Researcher: Which surface of the bacterial protein TusB does this nanobody cover?

The target sequence is: MLHIIKTVSALEDAMPLCSEQDDILLIEDAVYAANSQHNAFSHLKNRSVFVLESDAQARGIANRISPSLTIVNYSGFVELTAKQDKSLTWD

The starting nanobody is: QVQLQESGGGLVQAGGSLRLSCTTSGFPIRSSDMSWFRQAPGEEREFVGEIRVIGGSTRYADSVKGRFTISRDNAKNTFYLQMNSLKTEDTAVYYCARGRYGIADSYSEELYLPWGQGTQVTVSS

Predicted structure:
């Protein structure tokens, strides 16, 4: 299952429903949680996490994305969403 | 902290086989492109092969195609290179590397972080 997270607060709401096998995609303001110095980053430890590059670039944090996370462009975003049987978007 | 550790290198006769392992920590390997590179003395690192996060497809350098096979065990967080029909020109230090960009169409070295420390493979005639 894919969880598409749009805000940092939505990440906190999503975590109780994320299983270990689920993928997490950070887009829009949720990309701020991708910095290992951010309070919310602890939710992402040992999880399969993808970060939309364009949203991180637009917010000036592309160079602060934790090396434990995977960066995707729009093509990768489309492929991640297309390959899932189920996805949830959290706003 | 994100780490890679290669193992399984050694001395093997030409025509023989060897399996390299890359154990990872700090990220699940199912979320990353994972690649093998090698470097012979006095040469630049060269791409050997990779398994992509999306689709799970593998690709190989022409020099090893048909002889080397990449696989992974997500439960053990371990990535493998099975090397068959080894030749003396396969002698090199072998590195595993994590692709930081999950859908990258390039294998330039700067697109990988982290790298393992390497394991020596020596093929004798």
């Amino acid at each position: 299952m894919l969880h598409i997270i749009k805000t940092v607060s939505a990440l906190e709401d999503a975590m109780p429903l994320c299983s270990e096998q689920d993928d997490i995609l950070l887009i829009e303001d949720a990309v701020y949680a991708a910095n290992s110095q951010h309070n919310a980053f602890s939710h992402l430890k040992n999880r399969s996490v993808f970060v939309l590059e364009s949203d991180a670039q637009a917010r000036g944090i592309a160079n602060r994305i934790s090396p434990s996370l995977t960066i995707v462009n729009y093509s990768g975003f489309v492929e991640l969403t297309a390959k899932q049987d189920k996805s949830l978007t959290w706003d | 902290q994100v780490q890679l550790q290669e193992s399984g290198g050694g001395l093997v006769q030409a025509g023989g086989s060897l399996r390299l392992s890359c154990t990872t920590s700090g990220f699940p390997i199912r979320s990353s492109d994972m690649s093998w590179f090698r470097q012979a003395p006095g040469e630049e690192r060269e791409f050997v092969g990779e398994i992509r996060v999306i689709g799970g497809s593998t690709r190989y350098a022409d020099s090893v195609k048909g002889r080397f096979t990449i696989s992974r065990d997500n439960a053990k967080n371990t990535f493998y290179l099975q090397m068959n029909s080894l030749k003396t020109e396969d002698t090199a230090v072998y590195y595993c590397a994590r692709g930081r960009y999950g859908i990258a169409d390039s294998y330039s070295e700067e697109l990988y972080l982290p790298w393992g420390q390497g394991t020596q493979v020596t093929v004798s005639s």

Modeller: It covers the target strands carrying F50 and T70 to V72, the loops around Q21, R47 and S68, and a helix bearing E79, L80 and K83. Numbering is sequential along each chain, not by an antibody scheme. All structures and outcomes here are predictions, and real binding may differ.

Researcher: What does R100T do in the binder's CDR3?

Modeller: It is predicted to weaken binding. Arginine hydrogen-bonds to the backbone of target I65, rests against P67 and I71, and pairs backbones with I71. Threonine probably lacks the reach, and the variant has no reliable placement. The start remains the working design.

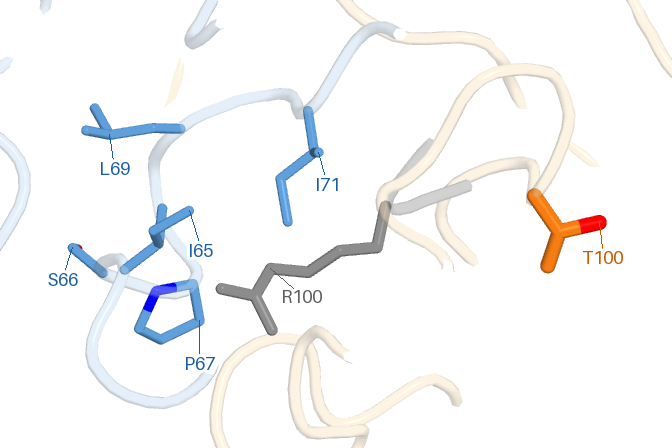
R100T overlaid on the earlier pose near target I65, P67 and I71, with the old side chain gray, the new orange and target residues blue. Throughout, dashed lines are the polar contacts of just the one model drawn; the text follows the consensus of the predictions, so the two can differ.

Researcher: And G102L, in the same loop?

Modeller: This mutation is expected to enhance affinity and is kept. The backbone hydrogen bond to target I71 survives, while leucine adds contact with F50, V72, G76 and L80. It seems to fill a hydrophobic patch that glycine leaves uncovered. Binder R52 also gains a salt bridge to target E79.

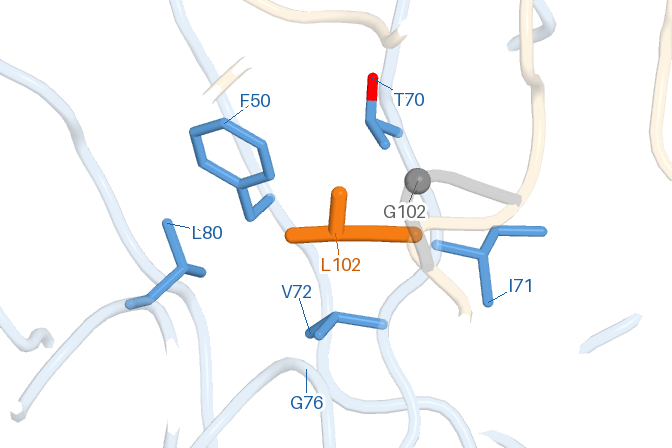
G102L with target F50, V72, G76 and L80.

Researcher: What about S31D in CDR1 with R98E in CDR3?

Modeller: By the model, that variant is far less likely to bind, and it cannot be placed with confidence. Binder S31 contacts target S48 and T70, while binder R98 hydrogen-bonds to the backbone of P67 and L69. Glutamate cannot donate such bonds, a plausible cause, though the two mutations are not separated.

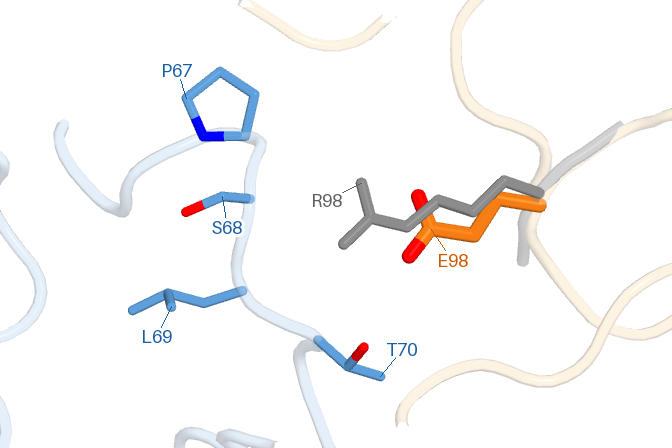
R98E overlaid on the earlier pose beside target P67 to T70.

Researcher: How does S32Y fare in CDR1?

Modeller: It is computed to be strongly unfavorable. Serine hydrogen-bonds to target T70, whereas tyrosine leaves no dependable binding arrangement. The ring is probably too large for a position so near the strand.

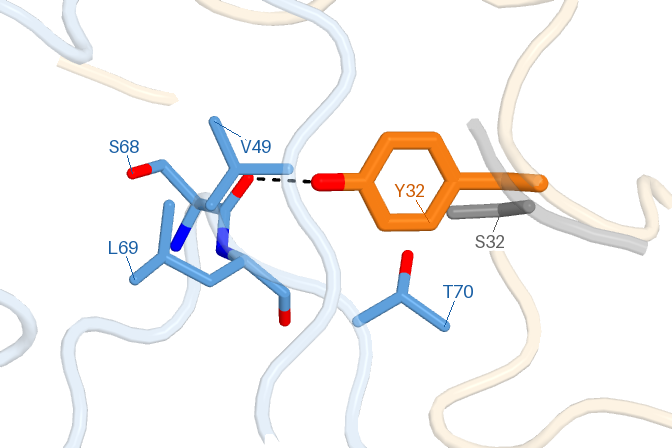
S32Y with target V49, S68, L69 and T70.

Researcher: And L113D, late in CDR3?

Modeller: Predicted binding is about the same, so leucine stays for now. Neither residue makes a lasting target contact here, which may explain the indifference.

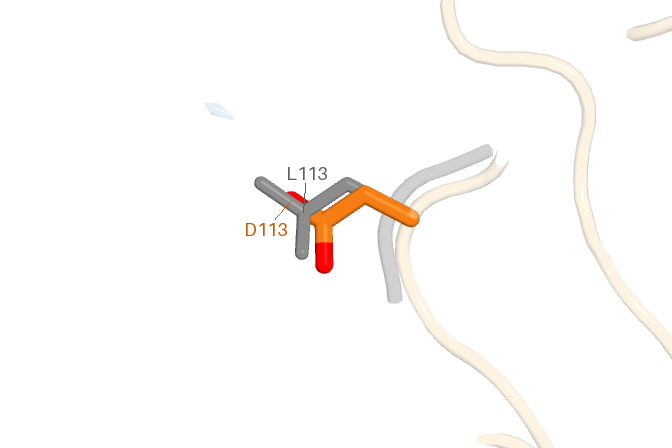
L113D, with no target residue near enough to draw.

Researcher: Suppose L113D comes with G26D in CDR1 and I103S in CDR3?

Modeller: The combination is superior by the score and becomes the working design. Binder position 26 only grazes target S68 before and after, S103 brushes S75 as well as N73, and D113 has no steady partner. Binder R52 loses its salt bridge, and R98 its bond to target L69. The contacts do not explain the gain.

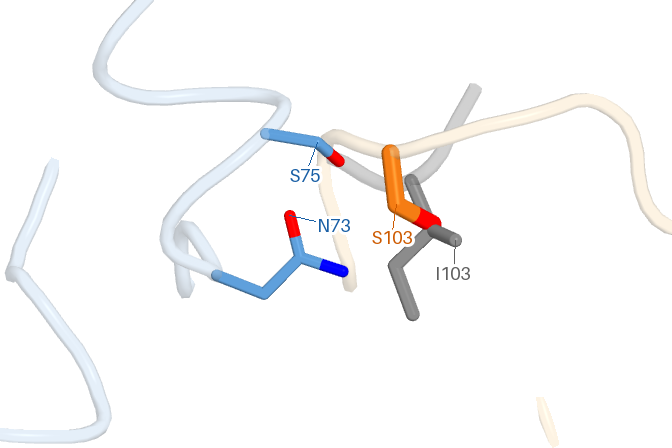
I103S with target N73 and S75.

Researcher: What happens with I54D in CDR2?

Modeller: Expected affinity hardly changes, and isoleucine is retained. Its packing against target E79 and K83 gives way to a negative charge near E79. Binder R98 meanwhile gains contacts with target S68, L69 and T70, perhaps offsetting the repulsion.

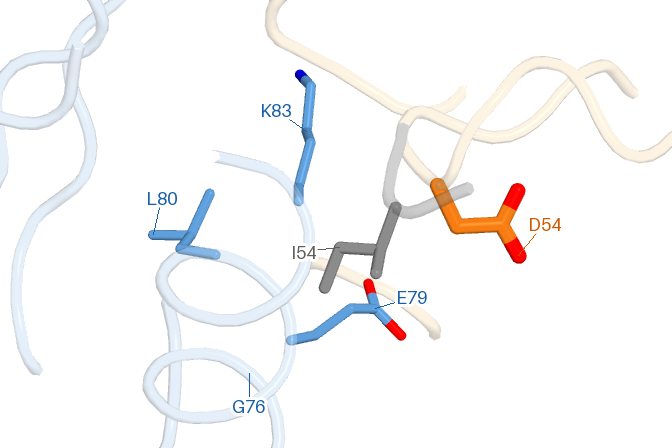
I54D with target E79, L80 and K83.

Researcher: And F27S in CDR1?

Modeller: This is predicted to strengthen binding and joins the working design. Phenylalanine simply lies against target S68; serine keeps that contact and adds a hydrogen bond to its backbone. Neighbouring binder D26 gains backbone hydrogen bonds with target N46. A small polar residue may let CDR1 settle against both target loops.

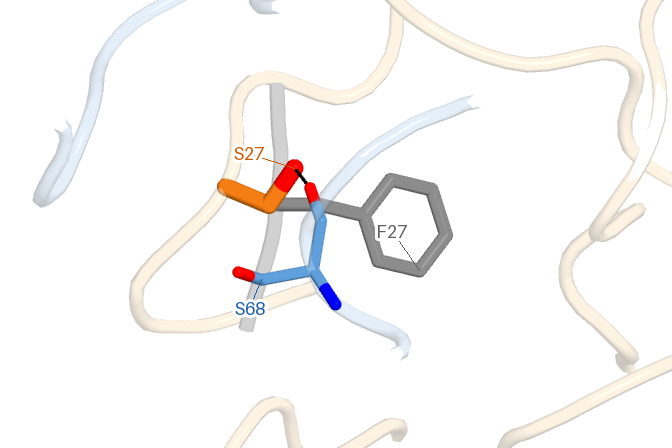
F27S beside target S68.

Researcher: What does R30H do, further along CDR1?

Modeller: The variant is about level by the score and is not adopted. Arginine forms a salt bridge with target D23 and hydrogen-bonds to the backbone of E20, Q21 and D22, while histidine merely brushes S48. Arginine also sits near the positive target K83, so its net benefit may be smaller than its bonds suggest.

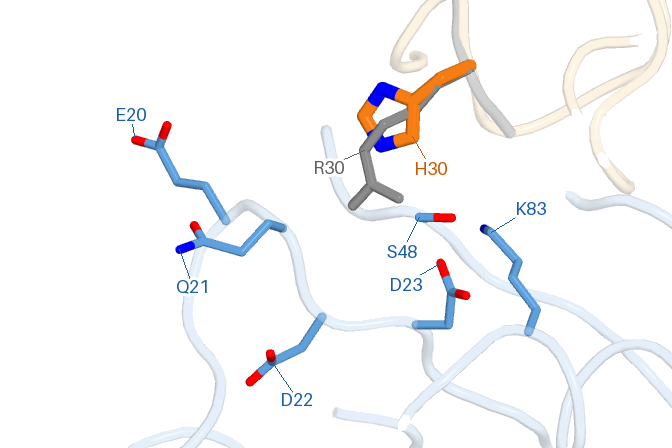
R30H with target E20 to D23, S48 and K83.

Researcher: And R30L together with R100V?

Modeller: The pair is expected to reduce affinity sharply, and no trustworthy pose emerges. Neither new side chain can make the arginines' hydrogen bonds to the target backbone, around Q21 and at I65. The earlier single mutations point toward position 100, though that is an inference.

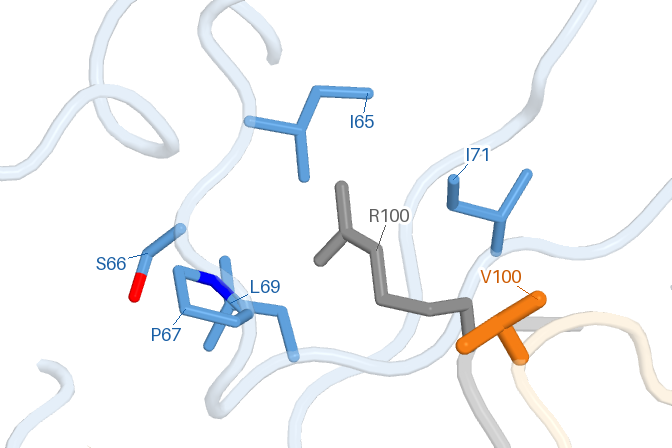
R100V with target I65, P67 and I71.

Researcher: How about L102Y?

Modeller: It is computed to be unfavorable, so leucine stays. Tyrosine keeps the backbone bond to target I71 and adds hydrogen bonds to N73 and E79, but gives up leucine's packing against T70, V72 and L80. Binder D26 also loses its bonds to target N46. The new polar contacts apparently cannot repay those losses.

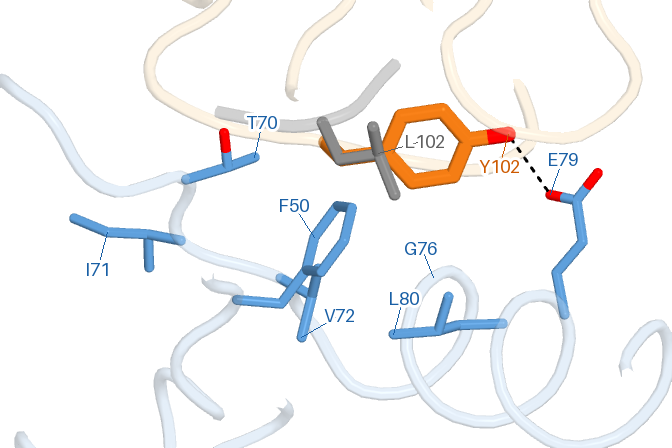
L102Y with target T70, V72, E79 and L80.

Researcher: What follows from S27G?

Modeller: Binding is predicted to weaken greatly. Glycine loses the packing and hydrogen bond at target S68 and only skims N46, whose bonds to binder D26 disappear. Since serine outranks both phenylalanine and glycine, its hydroxyl probably matters, beyond small size alone.

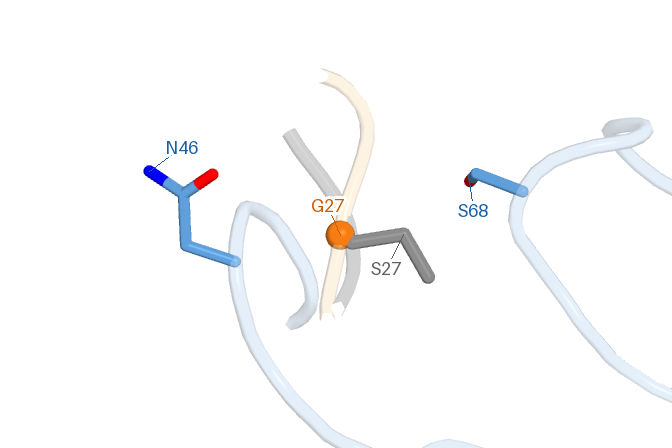
S27G with target N46 and S68.

Researcher: And R100Y?

Modeller: That variant is far inferior by the score. Tyrosine preserves the backbone pairing with target I71 but loses the hydrogen bond to I65, and binder D26 again lets go of target N46. Bulk seems a poor substitute for arginine's long, flexible hydrogen-bond donor.

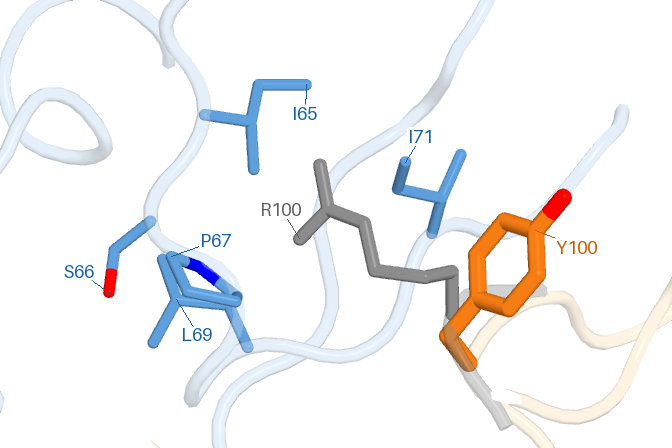
R100Y with target I65, P67 and I71.

Researcher: What about the reversions D26G and S27F, with A104M in CDR3?

Modeller: Together they are expected to reduce affinity, so the working design stands. CDR1 loses its hydrogen bonds to target N46 and S68, and binder R98 loses those to S68 and L69. Position 104 has no stable contact as either residue, making the reversions the likelier cause.

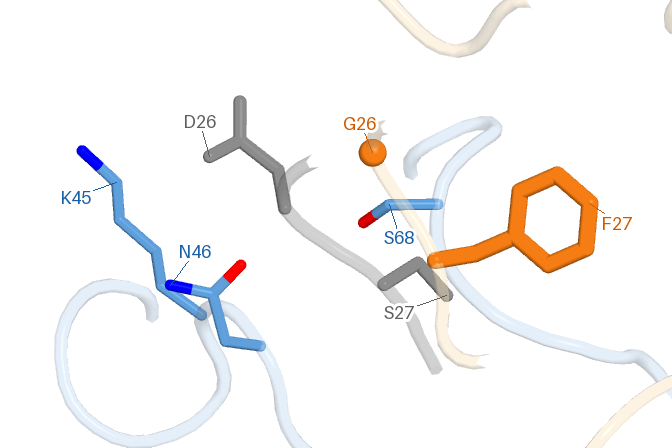
D26G and S27F with target K45, N46 and S68.

Researcher: And S32A with S103N?

Modeller: This pair is computed to be favorable, and both are carried forward. Binder N103 hydrogen-bonds to target E79, which serine scarcely reaches, while position 32 stays in light contact with target T70. Framework V2 also gains contact with target P67. The longer amide plausibly helps, but neither mutation is seen alone.

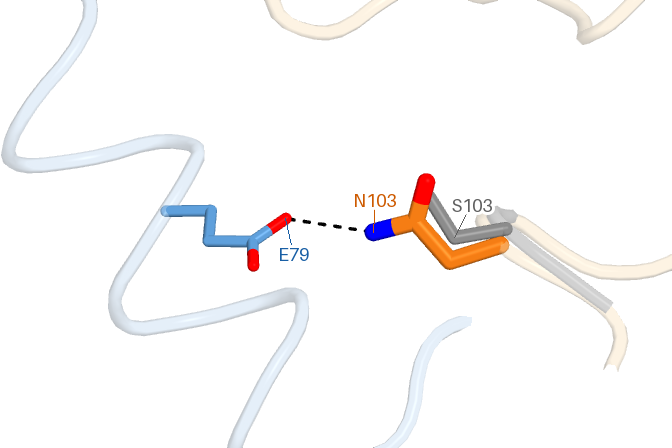
S103N beside target E79.

Researcher: What do D26K, R30Y and I54H do together?

Modeller: They make binding much less likely, by the model. K26 keeps only part of the bonding to target N46. Y30 rests on target S48, abandoning arginine's network at E20 to D23, and H54 bonds to D23 in place of isoleucine's contact with E79. The losses may add up, but no single mutation can be blamed.

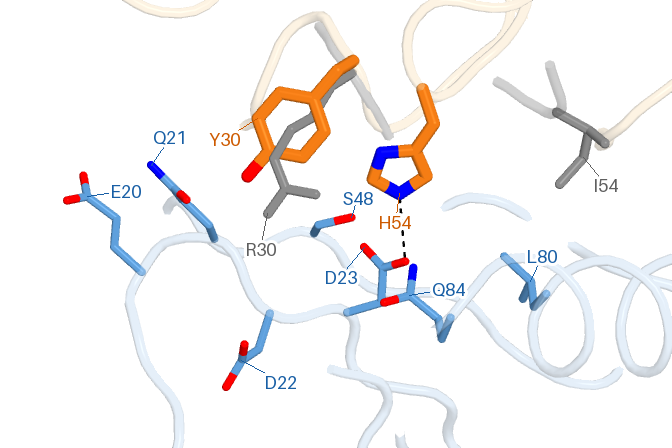
R30Y and I54H with target E20 to D23, S48 and L80.

Researcher: Which design is best overall?

Modeller: The one carrying G26D, F27S, S32A, G102L, I103N and L113D. It is far superior to the start by the score, with a confidently predicted interface.

Its sequence is: QVQLQESGGGLVQAGGSLRLSCTTSDSPIRSADMSWFRQAPGEEREFVGEIRVIGGSTRYADSVKGRFTISRDNAKNTFYLQMNSLKTEDTAVYYCARGRYLNADSYSEELYDPWGQGTQVTVSS

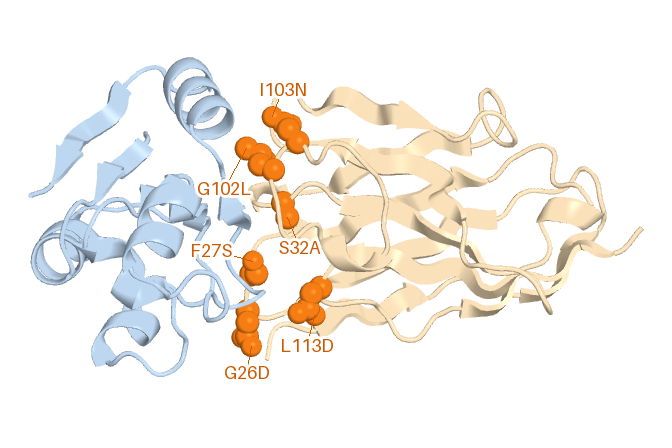
The whole final complex, with the target pale blue, the binder pale orange and side chains that differ from the start as orange spheres.

Researcher: What does this target want from a binder?

Modeller: The predictions favor hydrogen bonds to the target's exposed backbone from I65 to I71, next to a covered hydrophobic patch. In CDR3, that means arginines at 98 and 100, backbone pairing with target I71 through 100 and 102, and leucine at 102 against target V72 and L80. In CDR1, they favor serine at 27 for target S68, with binder position 26 lying along target N46. A small residue at 32 and an amide at 103 also fit, though the evidence for that gain is joint. Binder positions 30, 54 and 113 each tolerate the single substitution examined.

They argue against replacing R100, placing tyrosine at 32 or 102, using glycine or phenylalanine at 27, making 31 and 98 acidic together, or combining K26, Y30 and H54.